# Fitting a nanobody to a YbjN domain-containing protein

How does a binder cover hydrophobic side chains without stranding the charges beside them? This site, on a YbjN domain-containing protein from Aureispira, mixes leucines and isoleucines with glutamates, lysines and arginines. Burying the first group is favorable, while burying the second costs hydration that polar partners must repay.

Target sequence: MIIKKISRYFQRIGIDYITDPDRQALSFDVKTPEGEWQCLVLVGNKTKDCTTKMHSGVGLYSTHPMKVPSTLRNQMAIFLMCLNSDRVFGNFELDPDSGDLHFKTYIDFENRSFSEKTVERNLLINISIMEQHLQKITTMINCA

Starting nanobody: EVQLVESGGGLVQAGGSLRLSCVASGIDIEDNYMAWYRQPPGNERDWVATILGEYTAEADSVKGRFTVSRDNAKNTLYLQMNSLEPEDTATYYCWDFQSQIWGQGTLVTVSS

Structure prediction before any mutation:
Amino acid sequence: MIIKKISRYFQRIGIDYITDPDRQALSFDVKTPEGEWQCLVLVGNKTKDCTTKMHSGVGLYSTHPMKVPSTLRNQMAIFLMCLNSDRVFGNFELDPDSGDLHFKTYIDFENRSFSEKTVERNLLINISIMEQHLQKITTMINCA
Amino acid sequence: EVQLVESGGGLVQAGGSLRLSCVASGIDIEDNYMAWYRQPPGNERDWVATILGEYTAEADSVKGRFTVSRDNAKNTLYLQMNSLEPEDTATYYCWDFQSQIWGQGTLVTVSS
């Protein structure tokens, strides 16, 4: 339901996306003159409380195209925490086992109607923050 | 068939203002994800500002000084640049996410 509303919005603004209906997910490539990464839109919360139901919501994840090498992960984690402390909305995440790095914004639709404008604002923030830091992160990885 | 044509660049003194235009043809830019980038002489291309729908975001280096906007009736994207500094000297490019196209750019030179 929510994923179909998001896909209709993406169709209207000309975003080419791939759907995964089994996961209630879609993804698209963000290709800019500075670089390229993938954005994943996932209905539901990646984090589950084992004592409660999965929350209704949508997570937007801009994923850095390079994995962070294990020797750099502690340093990268501190850097990402500094970036997170400067913002009110959204956060960088680093998987310490895989080195996957992404910027997450989340929309909670629990007990609320769907809002296309909220998706639009979240998408802009998600893409723009990754764009702003993409090259710095890439340089840190390449110099490690 | 998609084309983006930037214009409005030129020589300006520090503290001055310019408005850049990007006229799109072959595509309707309404509500689209579009951005401005710049390439300073001898340096890599930098992100400047992005518009998606009614919302905008600007790089920290230009926040408060540059404003991106769009006139859907003219199929034109604008960059209003105020309080220009010599570090703003660059070729400015308009870019459209859907088509993955940018134009030839327009040169802005800010003299001290």

Numbering is sequential along each chain, with no antibody scheme applied. Every structure and outcome here is computed, and none has been confirmed by experiment.

At the start, the binder's CDR2 lies against a target helix bearing E120, L123 and L124. CDR1 reaches target R12 and I127, CDR3 meets the strand around V30, and the framework covers P33, E34 and E131. Each trial edits the best design so far, called the baseline.

## Trial 1: D31T and G53E

This variant should, by prediction, bind far less tightly than the baseline. Binder D31 in CDR1 forms a salt bridge with target R12, and G53 in CDR2 grazes target E120. The variant cannot be placed reliably. Losing the bridge and bringing two acids together could both hurt, but their effects are not separated. Neither edit is kept.

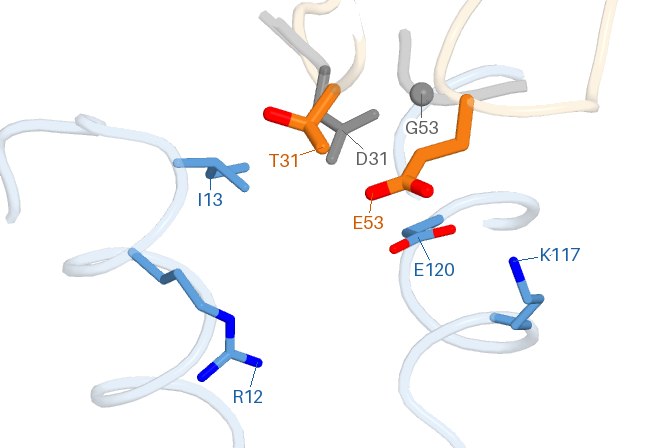
G53E and D31T near target R12, I13, K117 and E120, with old side chains gray, new ones orange and target residues blue. The close-ups each come from a single predicted structure, whose polar contacts are dashed; the text counts only contacts that most of the models share.

## Trial 2: L52R and Y55E

The L52R, Y55E variant is one to drop, with much weaker predicted binding. In CDR2, L52 rests on target E120, L123 and L124, and Y55 on E120 and R121. The new charges look complementary to the target's, yet no dependable binding arrangement emerges. They probably cannot replace the nonpolar packing.

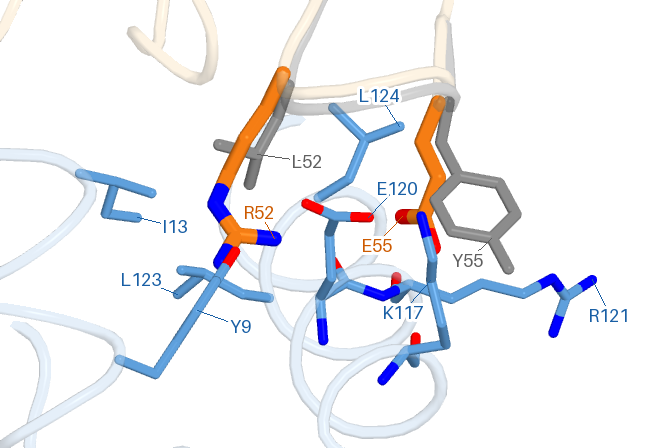
L52R and Y55E overlaid on the baseline pose, near target E120, R121, L123 and L124.

## Trial 3: T50F

There is reason to expect that T50F makes binding far weaker. Binder T50 in CDR2 sits against target L124, while the variant's placement is uncertain. A phenyl ring may simply need more room than the helix leaves. The baseline stands.

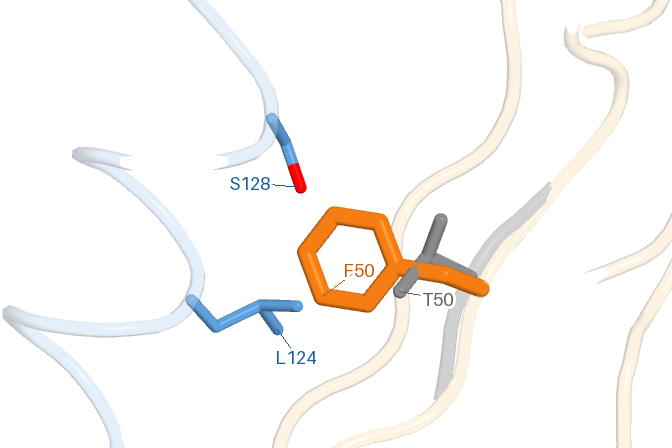
T50F overlaid on the baseline pose, beside target L124 and S128.

## Trial 4: D31N and A57D

Following D31N and A57D, the binder is predicted to hold less tightly. Asparagine removes the charge that pairs with target R12, and aspartate adds one where A57, in CDR2, meets target L124. Either could be costly, and the model is too unsure of the complex to say which. Both are discarded.

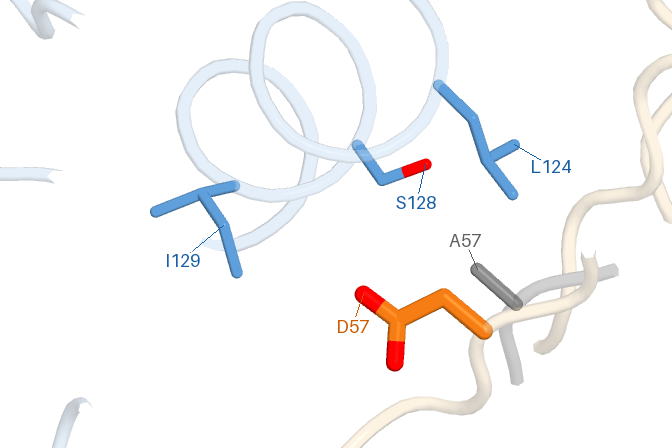
A57D with target L124, S128 and I129.

## Trial 5: N32H

Predicted affinity with N32H improves over the baseline. In CDR1, N32 only brushes target I13, and H32 has no consistent target contact. Elsewhere, binder D31 gains packing against I13, though it also nears the like charge of target E120. Binder Q98 gains a hydrogen bond to the I13 backbone, and A57 loses its contact with target L124. The benefit therefore seems indirect, perhaps through the shape of the loop. N32H joins the baseline.

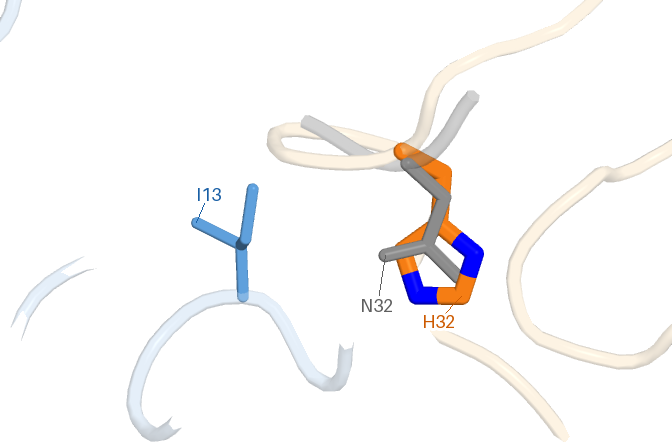
N32H beside target I13.

## Trial 6: L52G

The L52G variant should bind far more weakly than the new baseline, according to the model. Glycine removes the side chain that covers target E120, L123 and L124, and no reliable complex results. A cavity and a looser CDR2 are plausible causes. L52 stays.

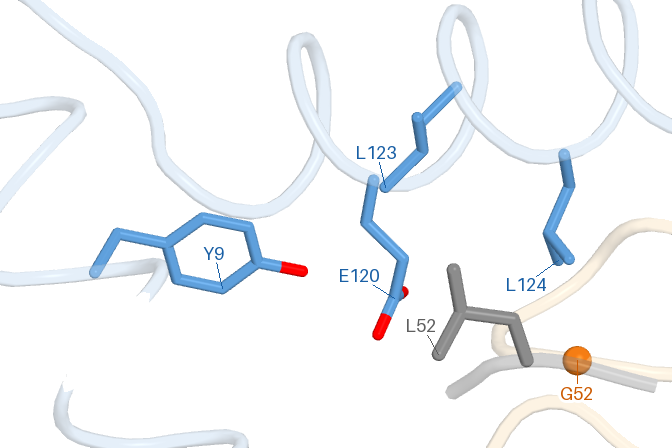
L52G with target Y9, E120, L123 and L124.

## Trial 7: Q98Y

Q98Y is dropped, as its computed binding is far worse. Binder Q98 in CDR3 hydrogen-bonds to the backbone of target I13 and lies against G14. Tyrosine's contacts cannot be assigned, but its rigid ring is unlikely to reproduce the slender amide's approach to the backbone.

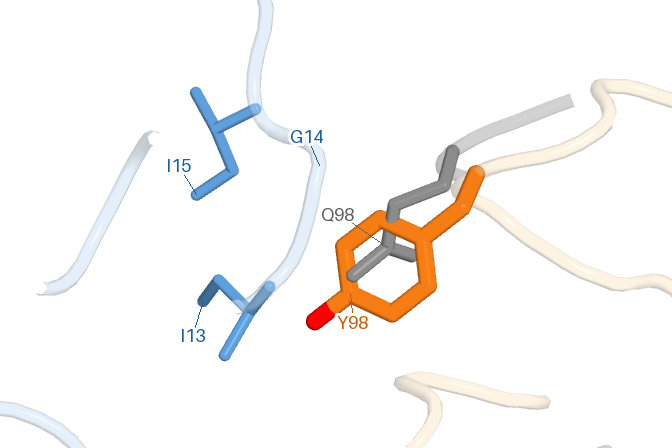
Q98Y near target I13, G14 and I15.

## Trial 8: Q100D

Q100D is expected to weaken binding. Binder Q100 in CDR3 leans on target K31, so an acid might seem a natural partner, yet D100 makes no lasting contact. It may be too short. Framework Y37 and W47 also lose their contacts with target E34, and the edit is set aside.

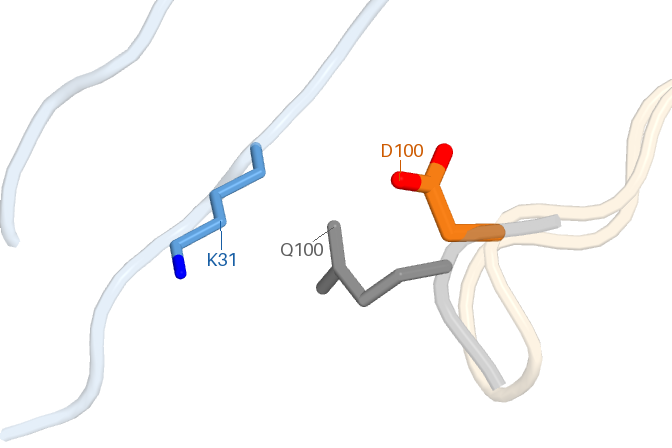
Q100D beside target K31.

## Trial 9: D31Y

Following D31Y, modelled binding is less tight. Tyrosine only skims target R12 and I13, where aspartate supplies a salt bridge and packing. Removing the like charge near target E120 apparently does not compensate. This single edit supports keeping D31.

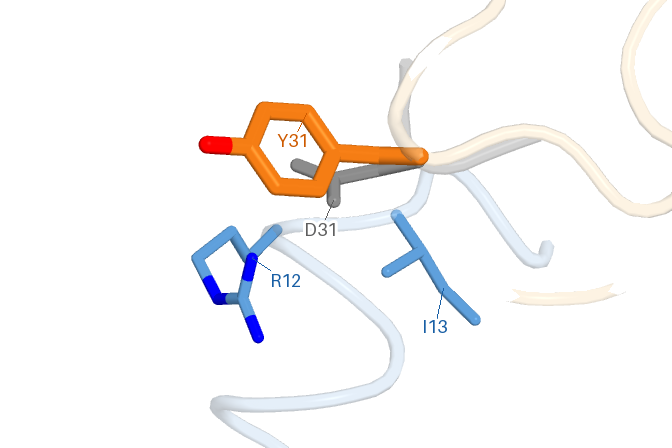
D31Y with target R12 and I13.

## Trial 10: Y33V and L52G

Predicted affinity for Y33V with L52G declines steeply. Binder Y33 in CDR1 covers target L124 and I127, next to the patch under L52. Both edits take away packing surface, and the variant finds no convincing position. L52G is already very damaging alone, so little can be learned about valine. Neither is carried forward.

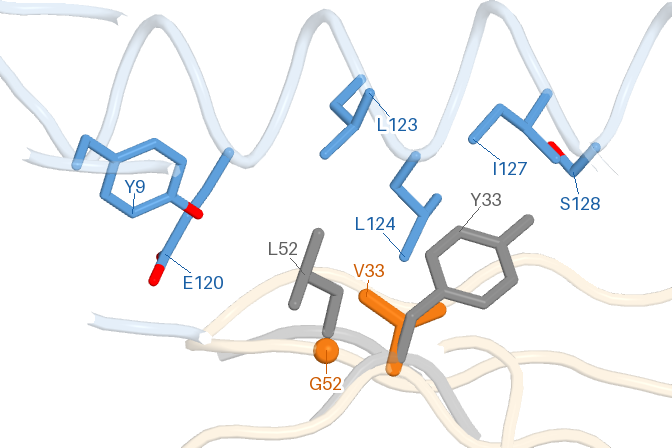
Y33V and L52G overlaid on the baseline pose, near target L123, L124 and I127.

## Trial 11: Y55W and F97E

In the model, this variant should bind about as well as the baseline. Binder W55 retains packing on target E120 and R121 and adds a hydrogen bond to the K117 backbone. In CDR3, E97 gives up phenylalanine's contacts with target I15, F28 and V30 and scarcely reaches K31. Binder A57 regains target L124, while Y37, D46 and W47 lose touch with target E34. Gains and losses may cancel, and the baseline is unchanged.

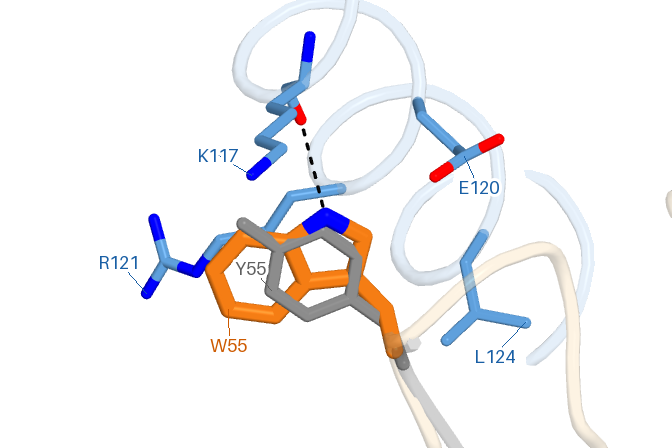
Y55W with target K117, E120, R121 and L124.

## Trial 12: L52I

The L52I variant is rejected, with far poorer predicted binding. Isoleucine matches leucine in size and hydrophobicity, yet yields no trustworthy placement. Because it branches closer to the backbone, the result suggests that shape matters against target E120, L123 and L124.

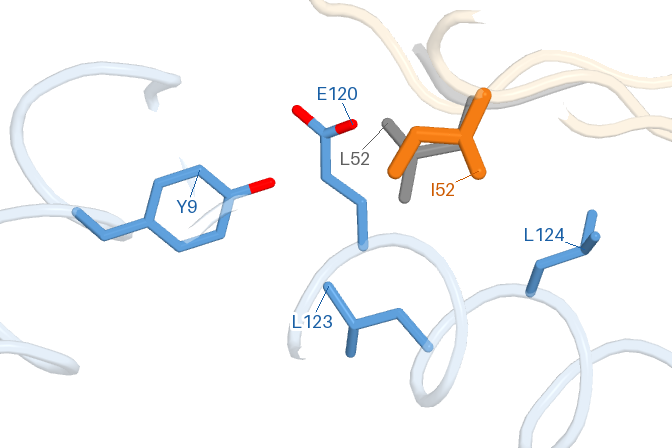
L52I near target Y9, E120, L123 and L124.

## Trial 13: Y55R

There are grounds to expect much weaker binding from Y55R. Binder Y55 lies across target E120 and R121, and the variant's geometry is unresolved. Arginine could pair with the glutamate, but it lacks the ring and may be repelled by R121. Tyrosine remains.

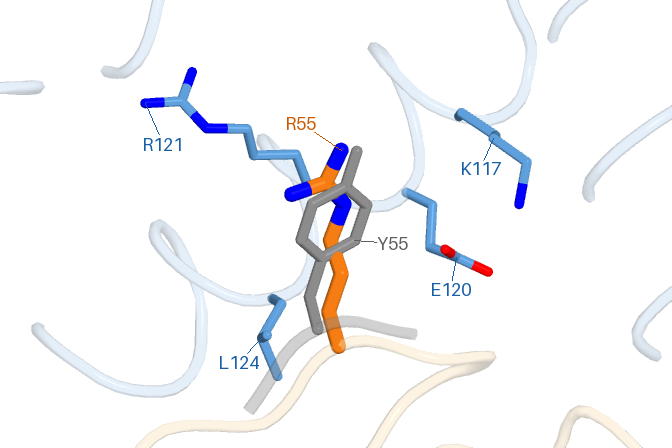
Y55R with target K117, E120, R121 and L124.

## Trial 14: D28T and Y33R

Following D28T and Y33R, the binder is predicted to hold more tightly. Position 28 in CDR1 has no steady target contact before or after. Binder R33 gives up tyrosine's contact with target L124, keeps I127 and adds a hydrogen bond to S128. Elsewhere, binder D31 leaves target I13 and E120, and Y37 leaves E34.

Arginine's long stem and polar tip plausibly suit this border between hydrophobic and polar surface, although neither edit is tested alone. Both enter the baseline.

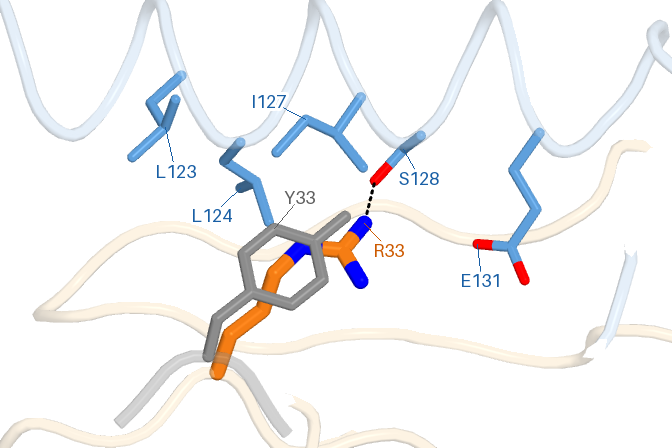
Y33R with target L124, I127, S128 and E131.

## Trial 15: T50L

Computed affinity with T50L falls far below the baseline. Leucine might seem a good match for target L124, which T50 touches, but the complex cannot be modelled with confidence. As with phenylalanine, crowding is a likely explanation. The edit is not kept.

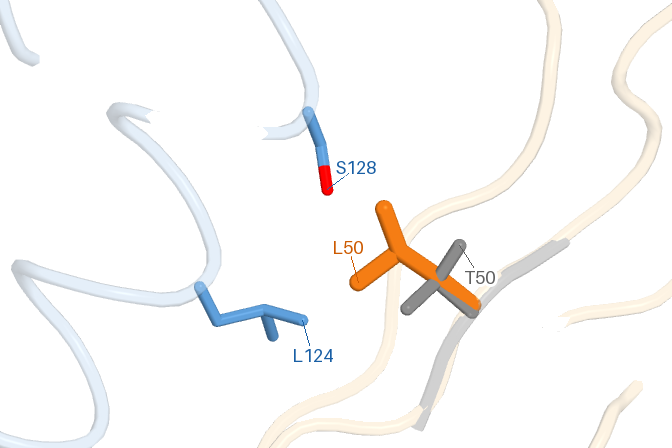
T50L overlaid on the baseline pose, beside target L124 and S128.

## Trial 16: L52E

The L52E variant should, by prediction, bind far less tightly. It puts an acid where leucine meets target E120, L123 and L124, and no settled arrangement results. Repulsion and the cost of burying a charge could both contribute. Leucine is retained.

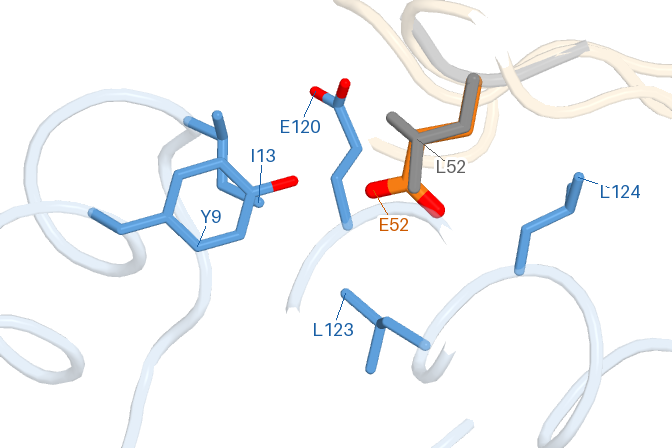
L52E overlaid on the baseline pose, near target E120, L123 and L124.

## Trial 17: T50S

The T50S variant is a keeper, with much stronger predicted binding. Serine lacks threonine's methyl group and trades packing on target L124 for a light touch on L124 and S128. Binder D31 also regains target I13. These contacts alone do not explain so large a gain. Relief of crowding would fit both this result and the losses with phenylalanine and leucine.

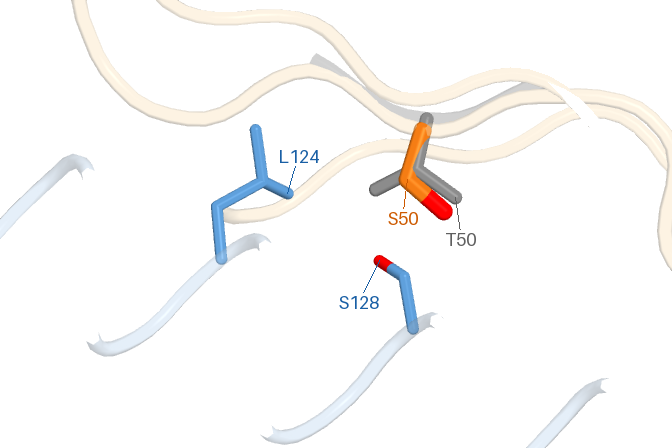
T50S beside target L124 and S128.

## Trial 18: Y55I and F97W

Together, Y55I and F97W are expected to leave binding about the same. Binder I55 keeps target E120 and R121 and exchanges K117 for L124. Binder F97 now touches only target V30, whereas W97 adds I15, F28, I127 and a hydrogen bond to the K31 backbone. Binder R33 also gains target L124. The contacts do not explain why this broader interface brings no advantage, and neither edit is adopted.

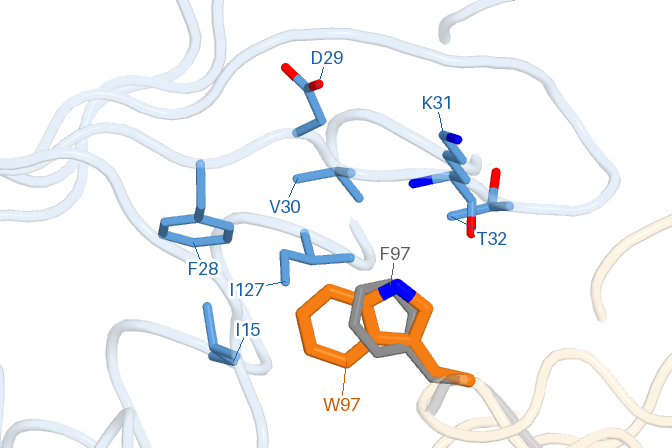
F97W with target I15, F28, V30, K31 and I127.

## The resulting design

The best design comes from trial 17 and carries D28T, N32H, Y33R and T50S. Its interface is confidently modelled, and it is predicted to bind far better than the starting nanobody.

Final sequence: EVQLVESGGGLVQAGGSLRLSCVASGITIEDHRMAWYRQPPGNERDWVASILGEYTAEADSVKGRFTVSRDNAKNTLYLQMNSLEPEDTATYYCWDFQSQIWGQGTLVTVSS

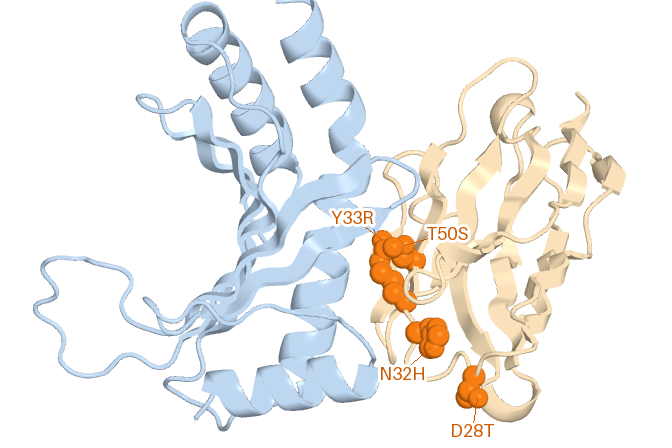
The final complex, with the target pale blue, the binder pale orange and the side chains that differ from the start as orange spheres.

## What this target wants from a binder

Against the target helix, the predictions favor a precise fit: leucine at binder position 52 and a small serine at 50. Position 55 appears to want an uncharged packing surface. Tyrosine serves, and tryptophan and isoleucine are tolerated alongside edits at 97.

Around this core, they favor well-placed polar groups. Binder D31 pairs with target R12, and glutamines at 98 and 100 hydrogen-bond to the target backbone at I13 and K31. Binder R33, introduced together with T28, meets target I127 and S128 and, in the final model, forms a salt bridge with E131. Binder H32 seems to help indirectly. Binder Y37, W47, W95 and W102 supply aromatic contacts around target P33 and E131, though no trial tests them.

The predictions argue against bulk at binder position 50, replacing L52 even with its isomer, arginine at 55, tyrosine at 98, aspartate at 100 and removing the acid at 31.